Designing a minibinder against a rubrerythrin diiron-binding domain

The target is a rubrerythrin diiron-binding domain-containing protein from an unclassified member of candidate division NC10.

Target sequence: MKTQDALSLLIALEERVARVYFHFFRTFRDDRDIARCWWDMARDEYGHVGILKMVRDLVSPEAEAGQIGARLWSLVDVVERCEQEAAAVETLGRALELAIRLESSEMDALGHRIVQSLRSELPEGAARPFVAADAHCQRLVEAAGKIPDLNLRQRLEAMLGGAKGR

Starting binder sequence: MDDKEFEKKQKKLVKLADKFAKDTKKLVKDEKKKKSSLSPKEFAKKNYKKYRKYYKKLNKFSDDFFDEYLDADDDDDDDDDEDDDED

Computed backbone of the complex, before any changes:
């Protein structure tokens, strides 16, 4: 797989994830803080899209993605399943579970690795959207704090705390 | 706001990303015409300004759209009788 084709697929995946977060924004719009959380998550995916499009334009047409192709197909499966489940989401807890699944995927790590290979040609801080997992985790922790079910809340916070420790 | 209008706003976010990528491609093309290689540090500095501008536009559009969307939902605020405190 050519690196440009891999980046095009990753761009499409980021846009699909943004649409999932926009769906959650609309679903939970009655709580302004929760709606803001989902909107900001979607906005950050478009920050990723801009960086990936820029990198795609800079990479050599001959560049090969190597084994990235298999990882990208796994990401396609994760995103597709999350999209299908998101259509039926009615609770904040379920939306948070799906968001954690998306954020725990290798998508941001894979995008970050590609961007790092071109770091000398990129603006300072261009990789920050891909390494801003702490910002996304903090938003999700705050949203999880609104979950009334204590067992679910503690489970979600534990999942987010594990990701944050990296 | 209906689904079509919402999708139109989302597509504007995509257009901002497209413009940023196009501006970077133009930067690369223009620097090749100068007959001197652009050092990685010089490219990073020039492209950083374009990235900052892109991200600022992204954030401003996002904040304006969020406010516009929720302001439409705020029309069910009660008309309080705050005018009663004239005395």
């Amino acid at each position: 797989m050519k690196t440009q084709d891999a980046l095009s697929l990753l761009i499409a995946l980021e846009e699909r994830v943004a649409r999932v977060y926009f769906h959650f924004f609309r679903t939970f719009r009655d709580d302004r803080d929760i709606a803001r959380c989902w909107w900001d998550m979607a906005r950050d995916e478009y920050g990723h899209v801009g960086i990936l499009k820029m990198v795609r334009d800079l990479v050599s047409p001959e560049a090969e993605a190597g084994q990235i192709g298999a990882r990208l197909w796994s990401l396609v499966d994760v995103v597709e399943r999350c999209e299908q489940e998101a259509a039926a989401v009615e609770t904040l807890g379920r939306a948070l579970e799906l968001a954690i699944r998306l954020e725990s995927s290798e998508m941001d790590a894979l995008g970050h690795r590609i961007v790092q290979s071109l770091r000398s040609e990129l603006p300072e801080g261009a990789a920050r959207p891909f390494v801003a997992a702490d910002a996304h985790c903090q938003r999700l922790v705050e949203a999880a704090g609104k979950i009334p079910d204590l067992n679910l809340r503690q489970r979600l916070e534990a999942m987010l705390g594990g990701a944050k420790g990296r | 706001m209906d689904d079509k209008e919402f999708e139109k706003k989302q597509k504007k976010l995509v257009k901002l990303a497209d413009k940023f990528a196009k501006d970077t491609k133009k930067l690369v093309k223009d620097e090749k015409k100068k007959k001197s290689s652009l050092s990685p540090k010089e490219f990073a500095k020039k492209n950083y300004k374009k990235y900052r501008k892109y991200y600022k536009k992204l954030n401003k559009f996002s904040d304006d759209f969020f406010d516009e969307y929720l302001d439409a939902d705020d029309d069910d605020d009660d008309d309080d009788d705050e005018d009663d405190d004239e005395d």

All structures and binding effects described here are computed, not measured, and may be mistaken.

The first candidate carries Y48R, in the binder's second helix, and the mutation is predicted to be neutral. Tyr48 only grazes the target's Pro123 and Glu124, and the arginine just brushes the target's Arg128. Neither side chain engages firmly, which probably explains the indifference. The starting design remains the best design so far.

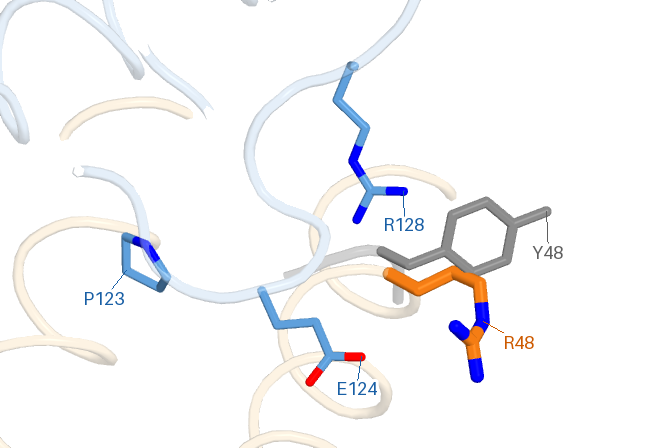
Y48R beside the target's Pro123, Glu124 and Arg128, with the old side chain in gray, the new one in orange and target residues in blue. Here and below, any dashes link polar atoms that lie close in one sampled model; the text counts only contacts that most of the models share.

L58P, further along the same helix, is predicted to be strongly deleterious. The binder's Leu58 rests against the target's Arg43 and Tyr46, but with proline there the binder can no longer be placed reliably on the target. Proline lacks the backbone NH that a helix uses for hydrogen bonding, so it probably distorts the helix as well as removing a hydrophobic contact. Leucine stays.

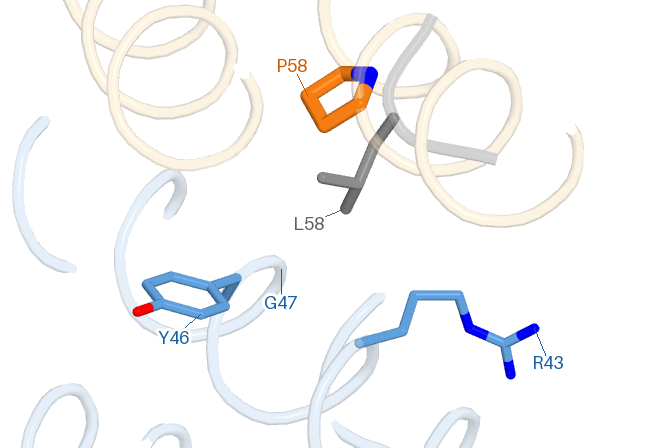
L58P with the target's Arg43, Tyr46 and Gly47.

For Y54T, one turn back, the predicted effect is strongly deleterious too. The binder's Tyr54 lies over the target's Gly50 and hydrogen-bonds to the backbone of the target's Tyr46. The threonine version yields no trustworthy bound arrangement. Glycine leaves a shallow hollow on a helix surface, and threonine is likely too short to fill it. The mutation is dropped.

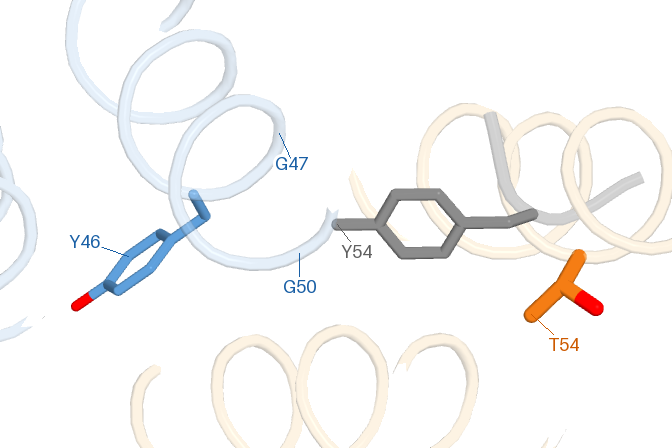
Y54T with the target's Tyr46, Gly47 and Gly50.

The next candidate, Y54F, is predicted to be beneficial. Removing the hydroxyl gives up the hydrogen bond, but the ring now covers the target's Gly47 as well as Gly50. Elsewhere, the binder's Asn59 gains a hydrogen bond to the target's Arg43, while the binder's Phe6 loses touch with the target's Phe25. Together with the threonine result, this suggests that the ring is what matters at position 54. This candidate becomes the best design so far.

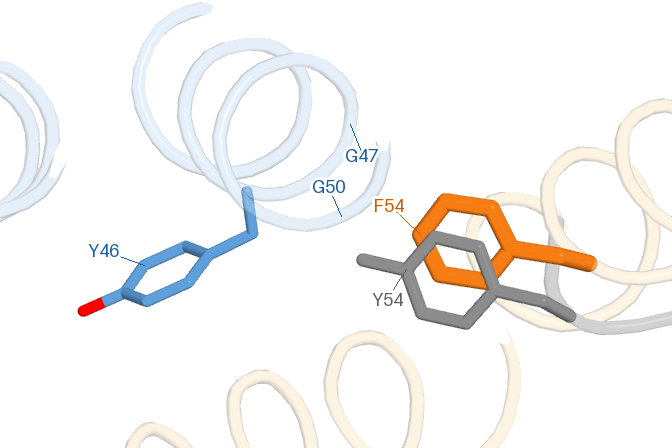
Y54F with the target's Tyr46, Gly47 and Gly50.

In the binder's first helix, Q10W is predicted to be deleterious. Gln10 touches the target's Phe22, and tryptophan reaches the target's Ala18 and Tyr46 too. However, the binder shifts. It picks up some contacts elsewhere, but its Ala17, Val28 and Phe43 part from the target's Val49, Leu58 and Pro123, respectively. The bulky ring seems to make room for itself at the expense of the overall fit, so glutamine is kept.

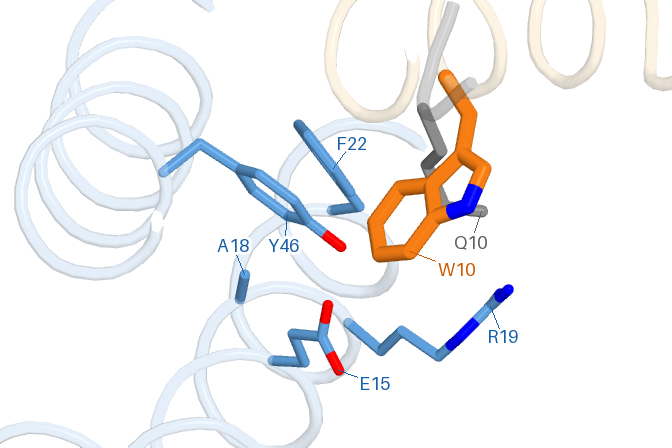
Q10W with the target's Glu15, Ala18, Arg19, Phe22 and Tyr46.

D63E, in the second helix, comes out as neutral in the prediction. Both acids form a salt bridge with the target's Arg36, although the longer glutamate also approaches the target's negatively charged Asp40. The extra reach appears to buy nothing, and the mutation is not adopted.

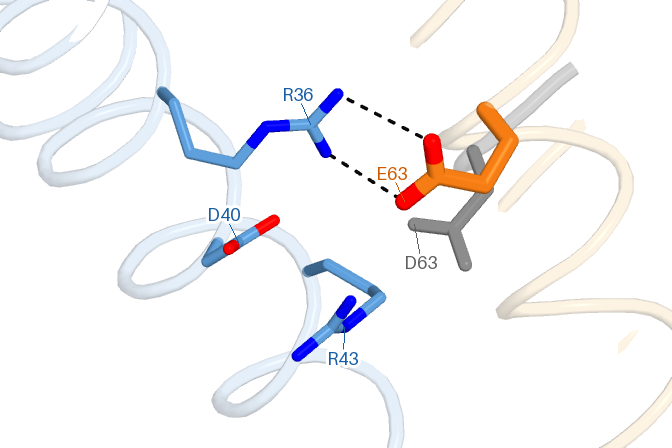
D63E with the target's Arg36, Asp40 and Arg43.

At the neighboring position, S62M is predicted to be beneficial. The binder's Ser62 touches the target's Arg43 and hydrogen-bonds to the target's Trp39 through both side chain and backbone. Methionine keeps the backbone bond and the Arg43 contact while nestling against the target's Trp39 and Phe22. A flexible, nonpolar chain suits these aromatic surfaces, and apparently outweighs both the lost side-chain bond and the contacts that the binder's Val14 and Val28 give up. The best design so far now carries Y54F and S62M.

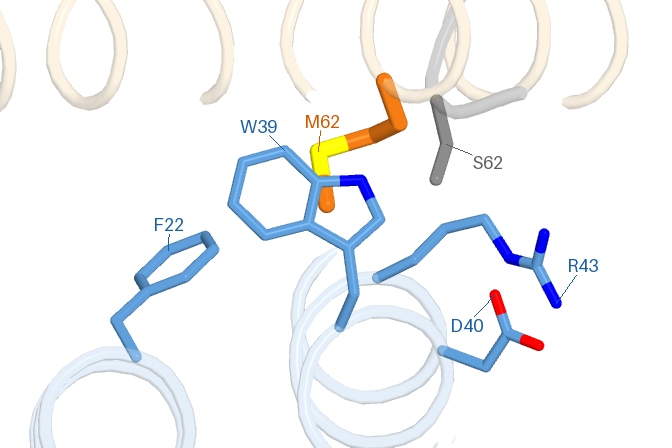
S62M with the target's Phe22, Trp39, Asp40 and Arg43.

A strongly deleterious effect is predicted for A17D, in the first helix. The binder's Ala17 fits against the target's Val49 and Lys53, whereas aspartate only skims these and the target's Tyr46 and Gly50. Despite some new contacts elsewhere, the binder's Phe54 leaves the target's Gly47, and the binder's Tyr55 loses a hydrogen bond to the target's Asp44. A charge is probably costly in this snug spot, even with a lysine nearby. Alanine is retained.

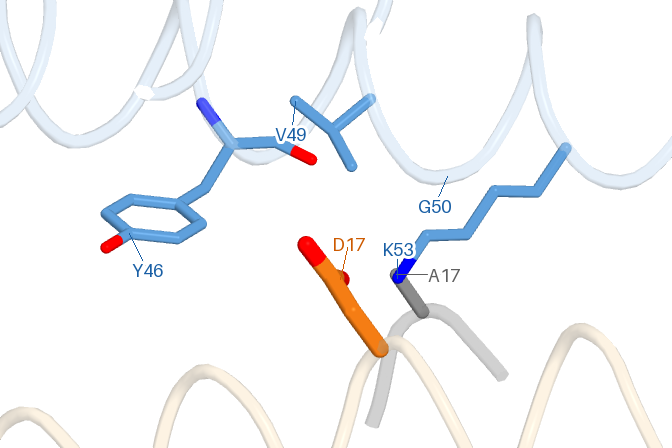
A17D with the target's Tyr46, Val49, Gly50 and Lys53.

D3E, near the start of the first helix, is predicted to be neutral. The binder's Asp3 forms a salt bridge with the target's Arg26, which the glutamate hardly reaches. Exposed ion pairs compete with water and often contribute little, and that may be the case here. The best design so far is unchanged.

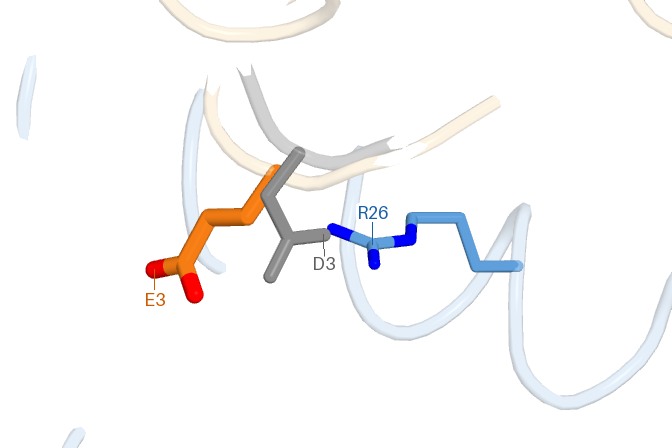
D3E with the target's Arg26.

One turn along, the prediction for F6M is also neutral. The binder's Phe6 contacts the target's Phe22, Arg26 and Trp39, while methionine holds on to Phe22 alone. The contacts do not explain why this loss is tolerated. With no predicted gain, phenylalanine stays.

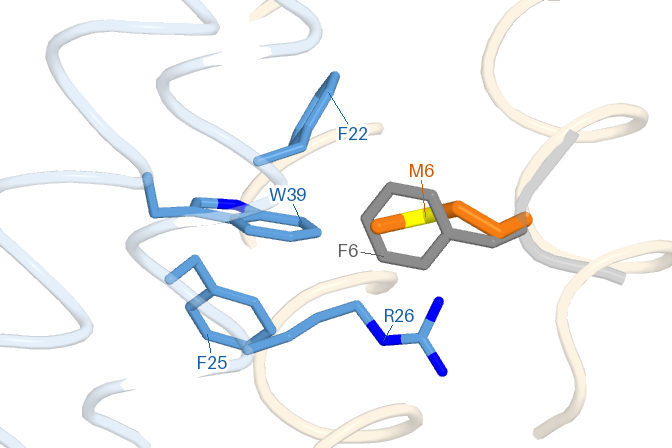
F6M with the target's Phe22, Phe25, Arg26 and Trp39.

D63E returns, now with methionine next to it in the second helix, and is again predicted to be neutral. As before, glutamate preserves the salt bridge to the target's Arg36 but comes near the target's Asp40. Either acid seems adequate, and the design keeps aspartate.

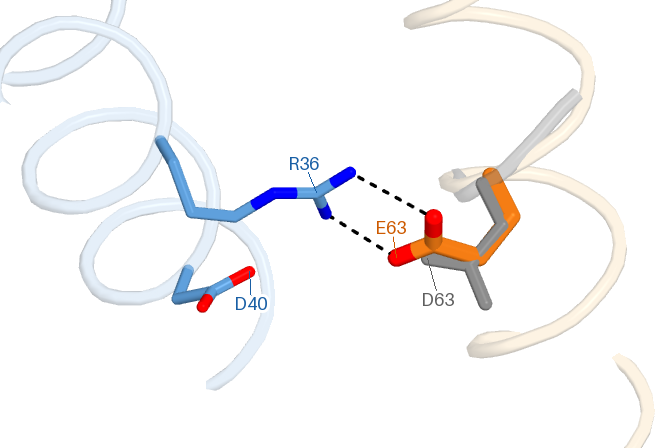
D63E with the target's Arg36 and Asp40.

The candidate with A17S, in the first helix, has a predicted effect that is deleterious, though less so than that of A17D. Like alanine, serine touches the target's Val49, and it hydrogen-bonds to the target's Lys53 where alanine simply rests against it. Farther away, the binder's Phe66 and Asp71 lose their contacts with the target's Arg32. Both substitutions suggest that position 17 prefers a small nonpolar group, even when a hydrogen bond is available. Serine is set aside.

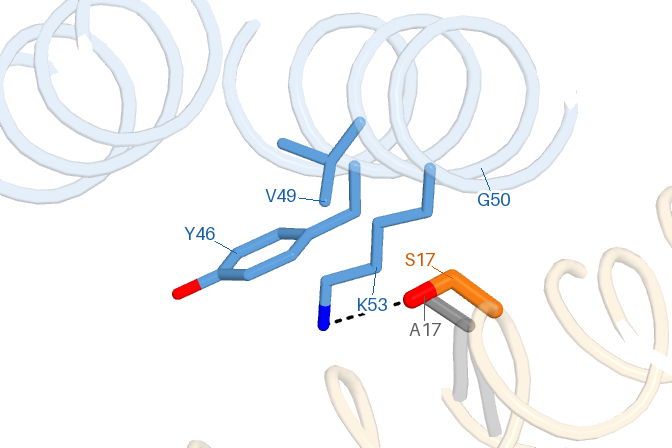
A17S with the target's Tyr46, Val49, Gly50 and Lys53.

Back in the second helix, F54H is predicted to be strongly deleterious. The binder's Phe54 covers the target's Gly47 and Gly50, but histidine makes no lasting contact with the target. Aromatic character alone is therefore unlikely to be enough. The larger, more hydrophobic rings of tyrosine and especially phenylalanine appear to suit this patch, while the smaller, polar histidine and threonine do not. Phenylalanine remains.

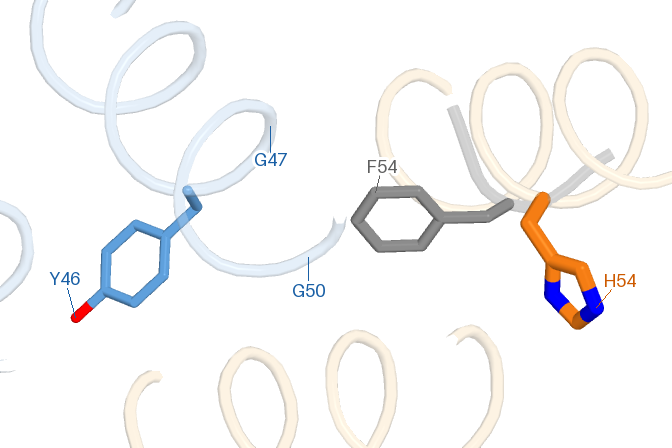
F54H with the target's Tyr46, Gly47 and Gly50.

F66Y, toward the end of the second helix, is predicted to be beneficial. The binder's Phe66 touches the target's Phe25, Arg32, Ala35, Arg36 and Trp39, and tyrosine retains only Phe25, Arg36 and Trp39. The binder's Asp67 and Asp71 also lose salt bridges to the target's Arg32, and the binder's Leu70 leaves the target's Phe25. These losses do not account for the gain. A hydroxyl might suit a site lined partly by arginines, but no new hydrogen bond appears to support that idea. F66Y joins Y54F and S62M in the best design so far.

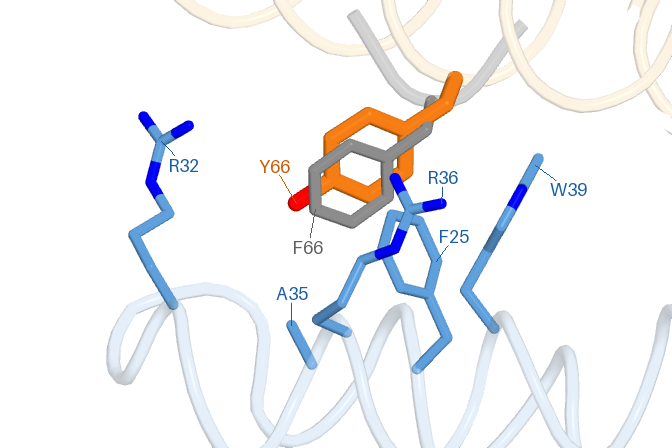
F66Y with the target's Phe25, Arg32, Ala35, Arg36 and Trp39.

Tried on this background, Y48R in the second helix is once more predicted to be neutral. The binder's Tyr48 is only in glancing contact with the target's Arg128, and arginine puts a second positive charge beside that residue. A few nonpolar contacts lapse elsewhere, with little apparent cost. Position 48 still looks peripheral, and tyrosine is kept.

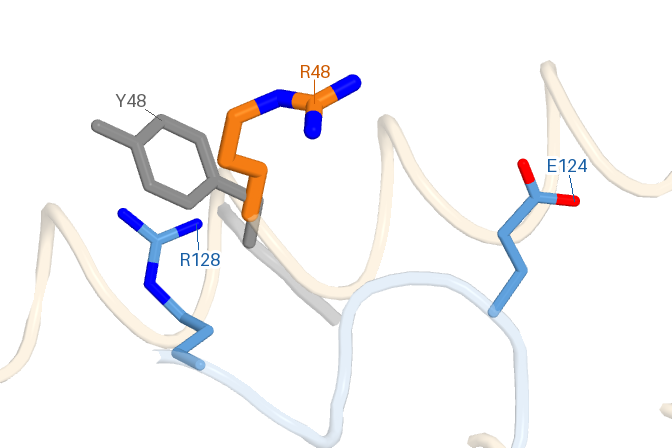
Y48R with the target's Glu124 and Arg128.

Next door, K49R likewise has a neutral predicted effect. Neither lysine nor arginine settles against the target, and the charge is conserved, so there is little reason to expect a difference. The mutation is not carried forward.

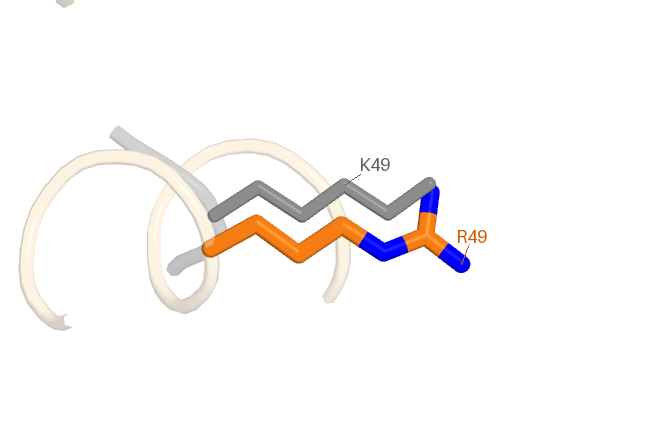
K49R, with no target residue near enough to be drawn.

In the first helix, Q10E is predicted to be neutral. Glutamate leans on the target's Phe22 just as glutamine does, although the binder's Phe20 loses contact with the target's Ile51. Set beside the tryptophan result, this suggests that position 10 accepts a charge more readily than added bulk. Glutamine stays.

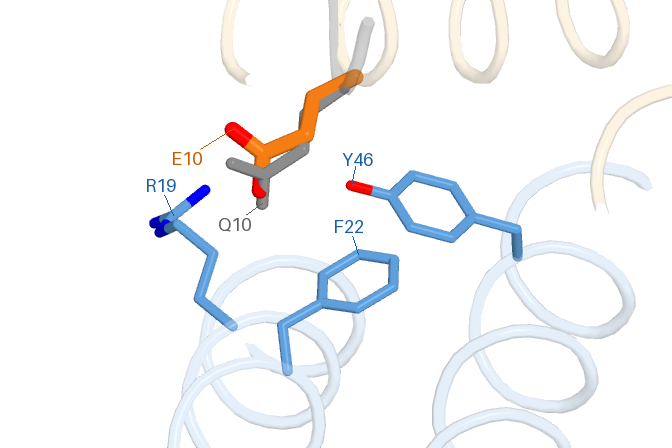
Q10E with the target's Arg19, Phe22 and Tyr46.

For D67E, late in the second helix, the predicted effect is neutral. With tyrosine at binder position 66, Asp67 no longer has a stable partner on the target, and the longer glutamate does not find one. The binder's Phe20 again slips from the target's Ile51, with no evident penalty. The mutation is left out.

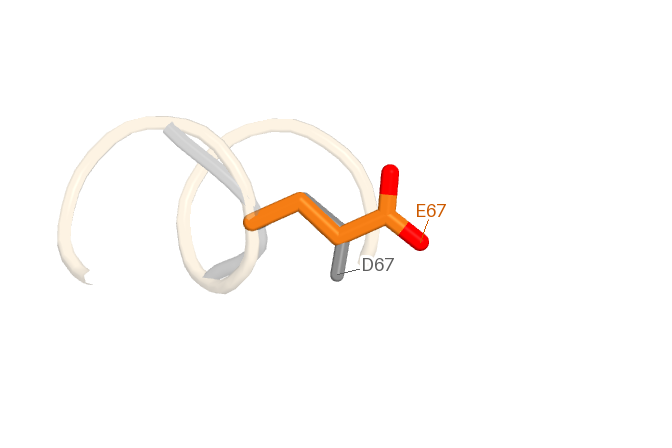
D67E, with no target residue within drawing range.

The best design overall carries Y54F, S62M and F66Y. It is predicted to bind far better than the starting design, and its interface is modelled with confidence.

Final binder sequence: MDDKEFEKKQKKLVKLADKFAKDTKKLVKDEKKKKSSLSPKEFAKKNYKKYRKFYKKLNKFMDDFYDEYLDADDDDDDDDDEDDDED

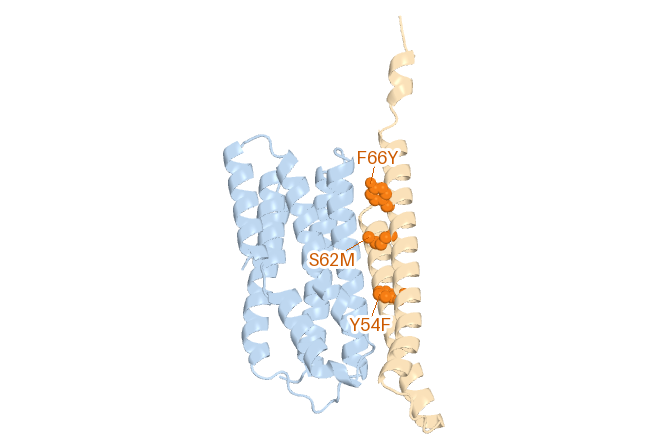
The whole final complex, with the target in pale blue, the binder in pale orange and the side chains that differ from the start as orange spheres.

The predictions favor a binder whose second helix lays large, mostly hydrophobic side chains along the target. Binder position 54 does best with phenylalanine over the target's Gly47 and Gly50, and position 58 keeps leucine against the target's Arg43 and Tyr46, although only proline was tried in its place. Position 62 prefers methionine to serine beside the target's Phe22 and Trp39. Position 66 prefers tyrosine to phenylalanine among the target's Phe25, Arg36 and Trp39, for reasons that remain unclear.

On the binder's first helix, the predictions favor alanine at position 17, against the target's Val49 and Lys53, and a slim side chain at position 10, against the target's Phe22. Nearby, the binder's Phe20, Ala21 and Thr24 cover the target's Met54, though their importance is untested. The binder's Asp18, Asp63 and Asp73 pair with the target's Lys53, Arg36 and Arg29, respectively, and either acid serves at position 63. The substitutions tried at binder positions 3, 6, 48, 49 and 67 make little predicted difference.

What the predictions argue against is proline at binder position 58, a small or polar replacement for the ring at 54, a polar or charged group at 17, and tryptophan at 10. Overall, they favor well-fitted nonpolar packing on this target, even at the price of a hydrogen bond.